Mutational analysis of a nanobody against an ASCH domain-containing protein

The target is an ASCH domain-containing protein from Streptomycetaceae.

Target sequence: MKALTVRQPWAGAIAHQTKCVENRSWKLPTKHEGARILIHAGAQPDRHAQVYGDHLDVYSAVVAVATIAGCHFDNGNQVCCSYWAQPNLYHWELADVVTLPEPVPAKGALGFWTPAEDLLAAVEQQLQAVTR

Starting nanobody, numbered sequentially along the chain: QVQLQESGGGLVQPGGSLRLSCAASGFTLTDGAMNWVRQAPGEGREWVSSIIIEVGIIYYADSVKGRFTIARDNVKNTLYLLMDSLKSDDTAVYYCARSRYFPPPSLDYLDSWGQGTQVTVSS

Co-folded model of the target and the binder:
């Protein structure tokens, strides 16, 4: 299982606010299509966003697990995804988001990165407690 | 059939404060991304602020950061712009507008514009 680092407040929006798209300048590699991933809130926020909601100011931690269900390019000419989307970027479509009751501290990395075994164990324990 | 109506503009002295209102109809403010935009005399339109009301994420232009506060009243379906420490270069017609993207990457992605309200900052 891989992890993907997302800056706040966007990681929190995925976990708590039904943000179903991740905006990336690069196409989703085909091998990751349909993959279940950890959503990791990065150490650095989006400095241009001002945040006043709960859960949007958690850093350096895994906040959710999601499935990357697909990828498409938005050329800006038609309705696409939601207002969470940005035009002229690849939209990685997120589905089956499961929010962790407690964020799990972790350092992030660029791109898809491999979580340490103790991080995966801590996350999986929380997923069992949520019970689908 | 989204309609937006700005109000609350007026004449104010430098350093003064003003609250603008944007009343929405045909659209619930919590269903989208909302924006304040201004146009100074002889200038193009300048984006001021964006909000997703349900989520509590806000962007401000650097020129207004720390002085302006975007707010809402969901019962009245009304968006506000609270303007403090006003300067002469804040003189403009202020518009509210809906956008499909948050934040909008350019003003071309704004739709459903109001008619505007004049703010004049002058001694």
């Amino acid at each position: 299982m891989k992890a993907l680092t997302v800056r706040q407040p966007w990681a929190g929006a995925i976990a708590h606010q039904t943000k179903c798209v991740e905006n990336r300048s690069w196409k989703l590699p085909t091998k990751h299509e349909g993959a279940r991933i950890l959503i990791h809130a990065g150490a650095q926020p989006d400095r241009h966003a001002q945040v006043y909601g709960d859960h949007l100011d958690v850093y350096s931690a895994v906040v959710a697990v999601a499935t990357i269900a697909g990828c498409h390019f938005d050329n800006g000419n038609q309705v696409c995804c939601s207002y969470w989307a940005q035009p002229n970027l690849y939209h990685w479509e997120l589905a089956d988001v499961v929010t962790l009751p407690e964020p799990v501290p972790a350092k992030g990395a660029l791109g898809f990165w491999t979580p340490a075994e103790d991080l995966l164990a801590a996350v999986e324990q929380q997923l069992q407690a949520v019970t689908r | 059939q989204v309609q937006l109506q700005e109000s609350g503009g007026g004449l104010v002295q430098p350093g003064g404060s003003l609250r603008l209102s944007c009343a929405a109809s045909g659209f619930t403010l919590t269903d989208g991304a909302m924006n304040w935009v201004r146009q100074a005399p002889g200038e193009g339109r300048e984006w001021v602020s964006s909000i997703i009301i349900e989520v509590g994420i806000i962007y401000y232009a650097d020129s207004v950061k720390g002085r302006f506060t975007i707010a809402r009243d969901n019962v009245k379906n009304t968006l506000y712009l609270l303007m403090d420490s006003l300067k002469s270069d804040d003189t403009a017609v202020y518009y509210c507008a809906r956008s499909r993207y948050f934040p909008p990457p350019s003003l071309d992605y704004l739709d459903s514009w109001g008619q505007g309200t004049q703010v004049t900052v002058s001694s």

All structures and binding effects described here come from computation rather than measurement.

1. The first mutant carries p.Tyr109Trp in CDR3, where the tyrosine rests against target Pro87. After this mutation, the binder is predicted to lose affinity relative to the starting design, which remains the current lead. No reliable binding pose emerges, possibly because the larger indole fits poorly beside the proline.

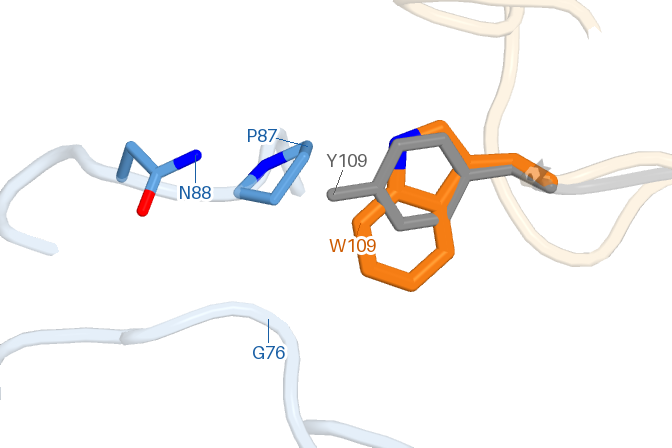
The p.Tyr109Trp site, with the old side chain in gray, the new one in orange, and target Gly76, Pro87 and Asn88 in blue. Dashes in these pictures mark polar contacts in a single prediction; a bond that most other predictions lack is treated as absent in the text.

2. In CDR2, p.Ile57His replaces an isoleucine lying against target Pro9, Trp10, Leu56 and Trp84. Placed in the current lead, it shifts predicted binding unfavorably. The mutant cannot be positioned with confidence, and a polar imidazole probably suits this hydrophobic patch poorly.

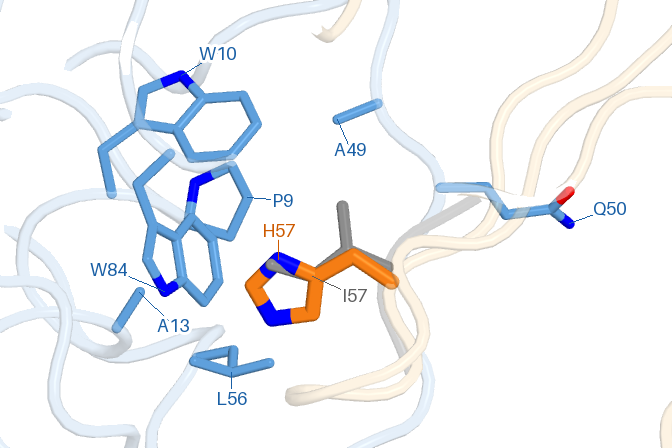
Mutation p.Ile57His, overlaid on the earlier pose, among target Pro9, Trp10, Leu56 and Trp84.

3. Mutation p.Ser99Gly removes a CDR3 side chain that makes no consistent target contact. Binding is expected to stay about level with the current lead, which is retained. Glycine likewise forms no lasting contact, suggesting that the serine contributes little.

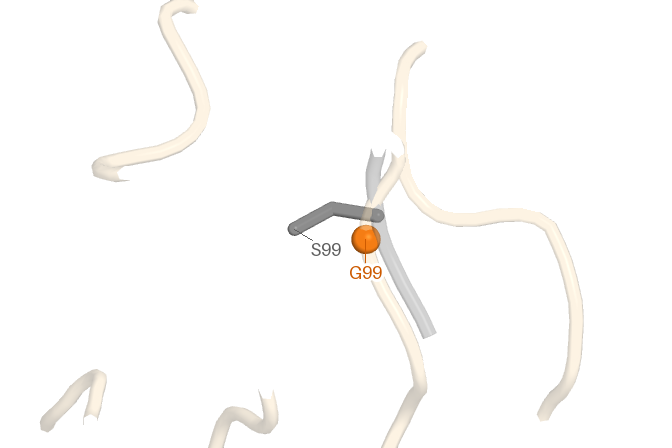
A close view of the p.Ser99Gly site.

4. In CDR1, p.Asp31Tyr replaces an aspartate that only grazes target Tyr83. Compared with the current lead, it produces roughly equivalent predicted binding and is not kept. The new ring does lie against Tyr83, but this contact brings no evident benefit.

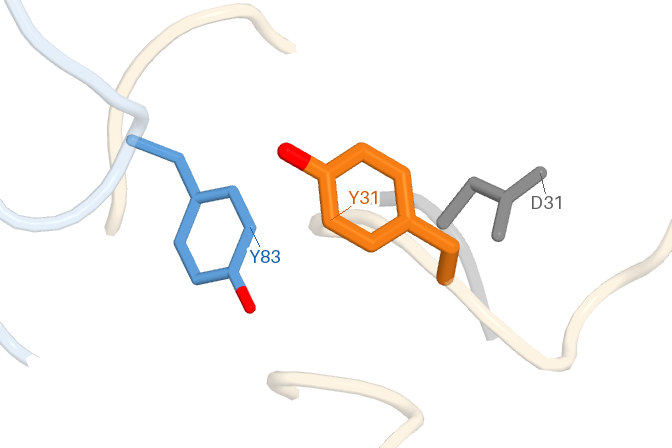
Mutation p.Asp31Tyr beside target Tyr83.

5. The mutant p.Ile52Leu/p.Ile58Leu/p.Pro105Ser alters CDR2 and CDR3. Binder Ile52 touches target Tyr83 and Trp84, Ile58 touches target Tyr52 and pairs its backbone with target Gln50, and Pro105 meets target Pro87. With these mutations applied, modelled binding strengthens, and the mutant becomes the current lead. The new residues keep those contacts, and Leu58 adds packing against Gln50. Binder Tyr60 and Lys65 gain hydrogen bonds to the target backbone at His48 and Arg47 respectively, and binder Asp62 forms a salt bridge with Arg47. Meanwhile, binder Ile57 loses target Trp10, and binder Tyr101 loses target Asp74 and Gln86. Closer framework engagement may explain the gain, although no single mutation can be credited.

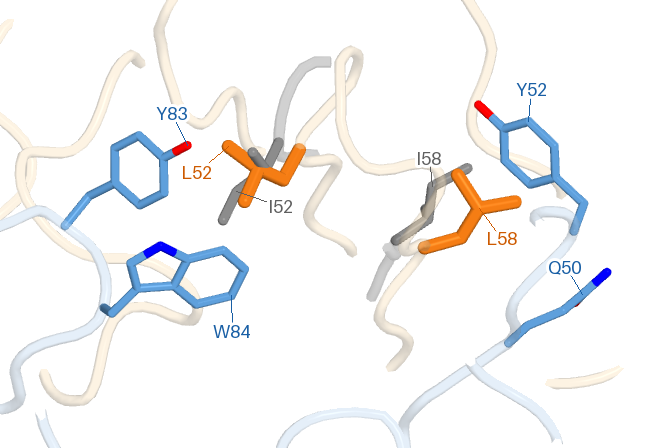
Mutations p.Ile52Leu/p.Ile58Leu with target Gln50, Tyr52, Tyr83 and Trp84.

6. Mutation p.Glu54Lys reverses the charge of a CDR2 residue that brushes target Gln17. With it, the modelled complex seems more loosely bound than the current lead. The lysine finds no stable partner, and binder Gly56 loses its backbone hydrogen bond to target Tyr52, perhaps because the loop shifts.

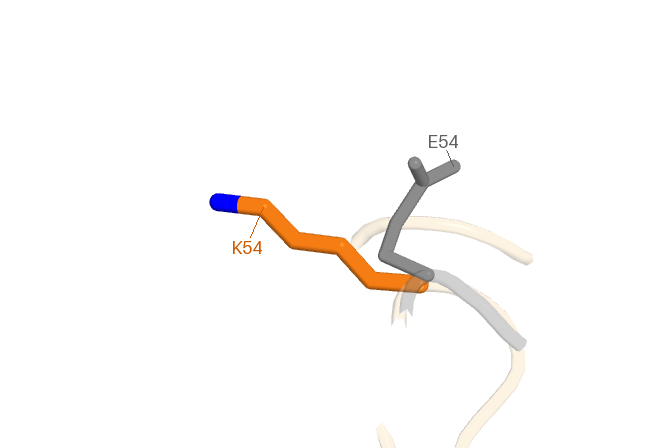
A close view of the p.Glu54Lys site.

7. Mutation p.Tyr109Gln removes a ring that now touches target Gly76 and Pro87. After this change, the binder shows a computed loss of affinity against the current lead. Glutamine keeps Pro87 but loses Gly76. Taken with the tryptophan result, this suggests that tyrosine's particular size and shape suit the site.

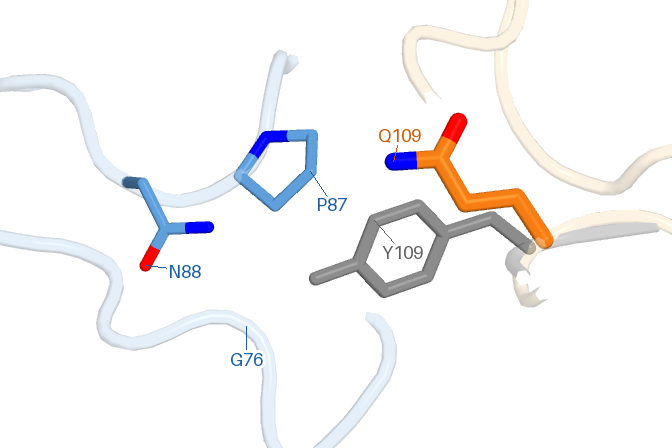
Mutation p.Tyr109Gln near target Gly76, Pro87 and Asn88.

8. In p.Leu58Ile/p.Pro103Gly/p.Tyr109Arg, the outgoing leucine contacts target Gln50 and Tyr52, the proline target Trp10 and Gln86, and the tyrosine target Gly76 and Pro87. Introduced into the current lead, these mutations shift predicted binding sharply for the worse. No dependable pose is found. Glycine may loosen CDR3 while arginine forfeits ring packing, but the effects cannot be separated.

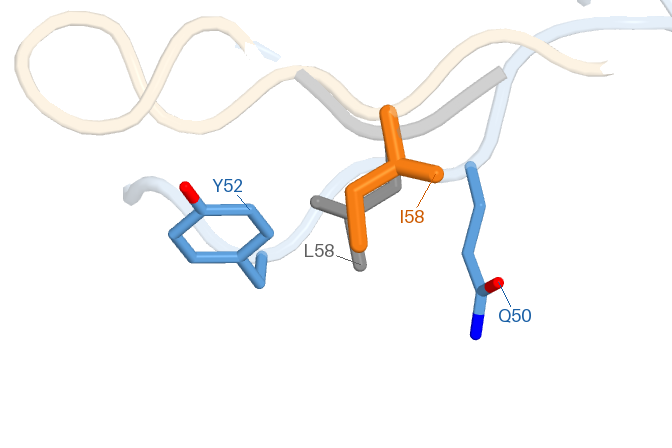
Mutation p.Leu58Ile with target Gln50 and Tyr52.

9. The mutant p.Leu52Ile/p.Val55Gly/p.Ser105Leu replaces a leucine against target Tyr83 and Trp84, a valine against target Gln17 and Trp84, and a serine against target Pro87. Binding is expected to fall far below that of the current lead. The binder's placement becomes uncertain. Because the starting design accommodates Ile52, the missing valine or the added bulk at binder position 105 is a likelier cause, though neither is tested alone.

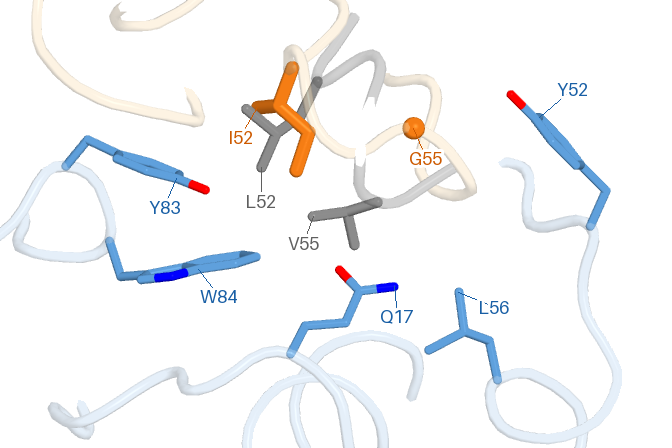
Mutations p.Leu52Ile/p.Val55Gly with target Gln17, Tyr83 and Trp84.

10. The mutant p.Leu52Tyr/p.Gly56His/p.Pro103Gln changes the leucine on target Tyr83 and Trp84, the glycine bonded to the backbone of target Tyr52, and the proline at target Trp10 and Gln86. Compared with the current lead, it produces much looser predicted binding. No convincing complex forms in the prediction, plausibly because three larger side chains crowd the interface or reshape the loops.

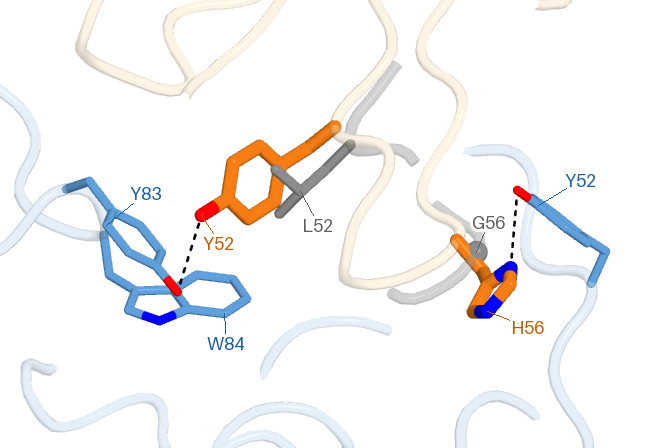
Mutations p.Leu52Tyr/p.Gly56His with target Tyr52, Tyr83 and Trp84.

11. Mutation p.Leu52Asn puts an amide where leucine meets target Tyr83 and Trp84. When it is applied to the current lead, binding is predicted to weaken. Asparagine hydrogen-bonds to Tyr83, and binder Phe102 gains packing on that residue, but binder positions 52 and 55 both lose Trp84. The polar bond apparently cannot repay the lost hydrophobic contact.

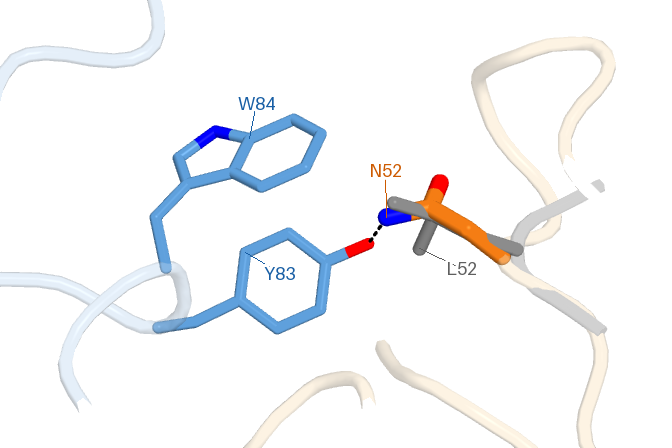
Mutation p.Leu52Asn beside target Tyr83 and Trp84.

12. Mutation p.Leu58Gln replaces the leucine lying across target Gln50 and Tyr52. With it, the computed complex appears less tightly bound than the current lead. Glutamine retains the backbone bond to Gln50 and contact with Tyr52, but packing on Gln50 disappears, as does the bond from binder Gly56 to target Tyr52. A nonpolar side chain probably helps hold these backbones together.

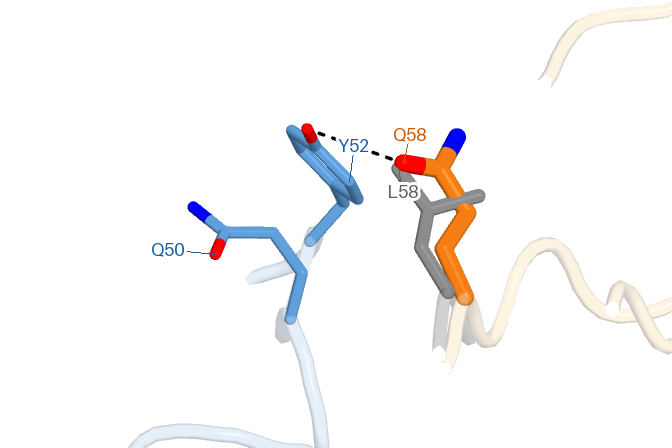
Mutation p.Leu58Gln beside target Gln50 and Tyr52.

13. The mutant p.Gly56Asp/p.Ile57Asn/p.Tyr59Ser alters a stretch of CDR2. The glycine bonds to the backbone of target Tyr52, and the isoleucine touches target Pro9, Leu56 and Trp84. The tyrosine lies against target Trp10, Asp46, His48 and Ala49, hydrogen-bonding to Asp46. After these mutations, predicted affinity drops far below that of the current lead. No trustworthy pose remains, probably reflecting the combined loss of nonpolar surface and glycine's backbone freedom.

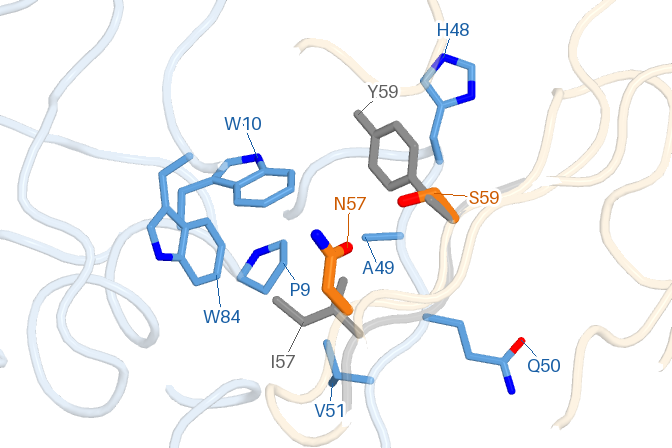
Mutations p.Ile57Asn/p.Tyr59Ser, overlaid on the earlier pose, with target Pro9, Trp10, His48, Ala49 and Trp84.

14. In CDR3, p.Tyr101Pro replaces a ring resting on target Ala85 and Pro87. Placed in the current lead, it shifts computed binding very unfavorably. The binding geometry is unresolved. Proline may distort the backbone beside binder Phe102, which pairs with the backbone of target Tyr83.

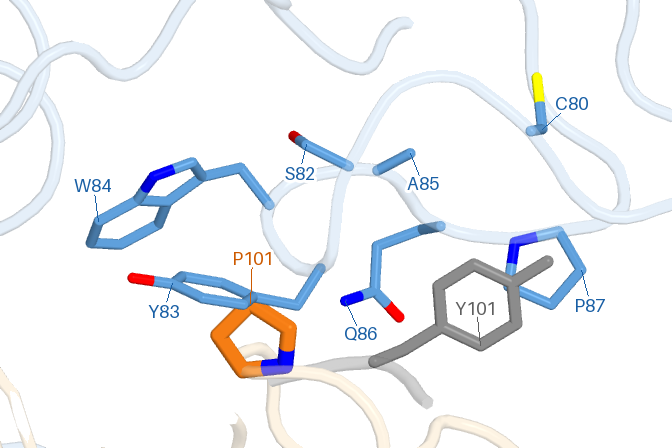
Mutation p.Tyr101Pro, overlaid on the earlier pose, near target Tyr83, Ala85, Gln86 and Pro87.

15. Mutation p.Tyr101Thr removes the same ring from target Ala85 and Pro87. Binding is expected to increase greatly, and this mutant becomes the current lead. Threonine settles against target Val79, while target Tyr83 gains packing from binder Phe102 and a hydrogen bond with the backbone of binder Ala33. Some contacts lapse, including the bond from Phe102 to target Gln86. A small residue that, unlike proline, keeps its backbone NH may let the binder sit closer around Tyr83.

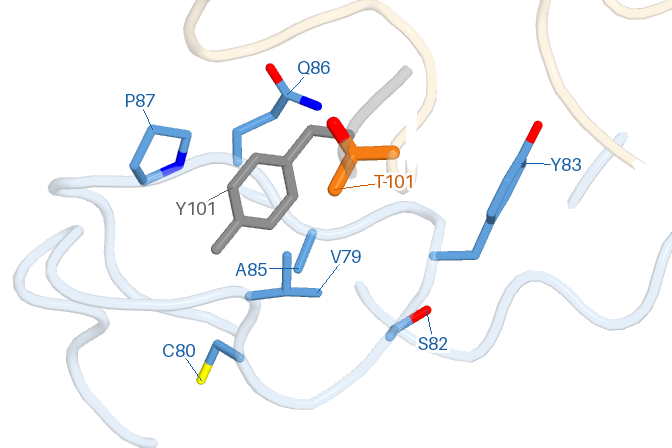
Mutation p.Tyr101Thr near target Val79, Tyr83, Ala85 and Pro87.

16. Mutation p.Leu58Ser shortens the side chain that covers target Gln50 and Tyr52. Compared with the current lead, it produces far looser modelled binding. The binder has no well-defined pose. Serine is small as well as polar, and presumably gives up even the packing that glutamine preserves.

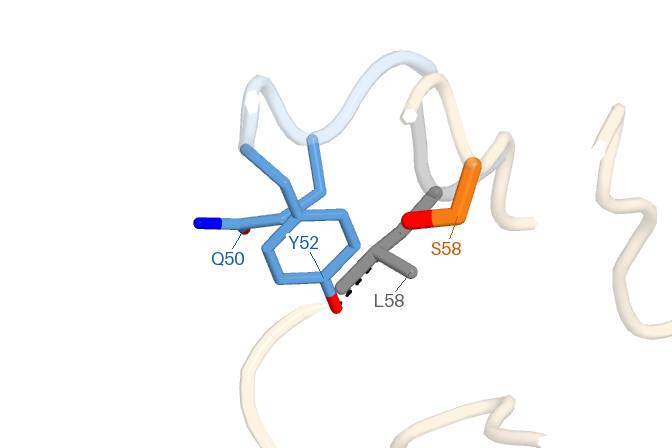
Mutation p.Leu58Ser beside target Gln50 and Tyr52.

17. In CDR1, p.Ala33Pro replaces an alanine whose backbone hydrogen-bonds to target Tyr83. When it is applied, predicted binding strengthens, and the mutant becomes the current lead. Proline trades that bond for packing against Tyr83. Binder Lys65 and Phe102 regain hydrogen bonds to target Ala49 and Gln86 respectively, and binder Arg100 replaces Tyr109 in bonding to the backbone of target Gly76. The proline ring may both stiffen CDR1 and offer the target tyrosine a nonpolar surface.

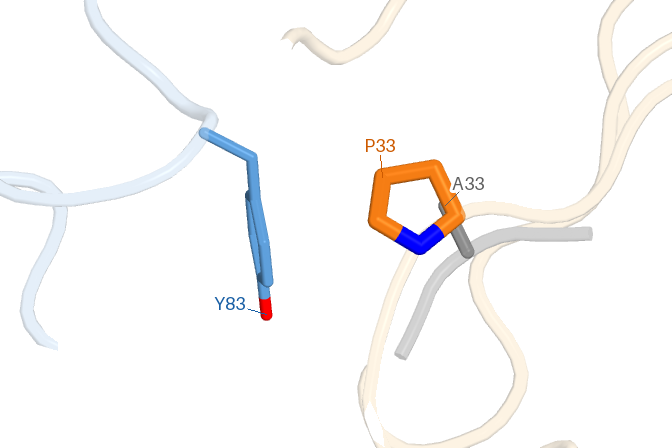
Mutation p.Ala33Pro beside target Tyr83.

The best design overall, p.Ala33Pro/p.Ile52Leu/p.Ile58Leu/p.Tyr101Thr/p.Pro105Ser, has a confidently modelled interface and is predicted to bind far better than the starting nanobody.

Final sequence: QVQLQESGGGLVQPGGSLRLSCAASGFTLTDGPMNWVRQAPGEGREWVSSILIEVGILYYADSVKGRFTIARDNVKNTLYLLMDSLKSDDTAVYYCARSRTFPPSSLDYLDSWGQGTQVTVSS

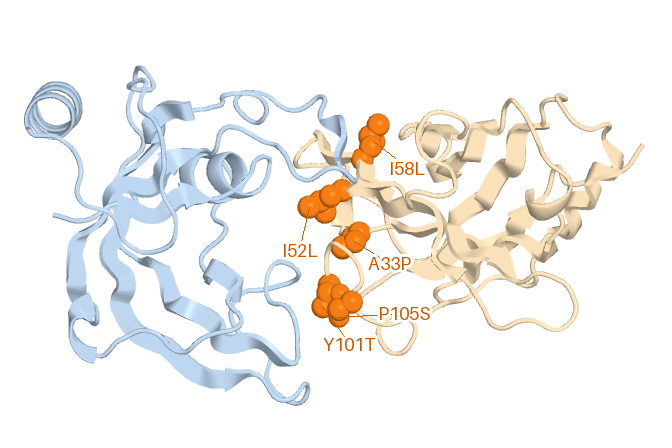
The final complex, with the target in pale blue, the binder in pale orange and the side chains that differ from the start as orange spheres.

The predictions favor a binder whose CDR2 pairs with the target backbone around Gln50 and Tyr52 while covering target Trp10, Tyr83 and Trp84 with nonpolar side chains. In the binder, this means aliphatic residues at positions 52, 57 and 58, best represented by Leu52, Ile57 and Leu58. Binder Val55, Gly56, Tyr59 and Pro103 also appear worth keeping, although they are changed only in combination, and the case for Phe102 and framework Tyr60, Asp62 and Lys65 rests on contacts alone. Single mutations favor a compact threonine at binder position 101, proline at 33 and tyrosine at 109, while the changes at 31 and 99 make little difference. The predictions disfavor polar replacements at binder positions 52, 57 and 58, lysine at 54, proline at 101, and tryptophan or glutamine at 109.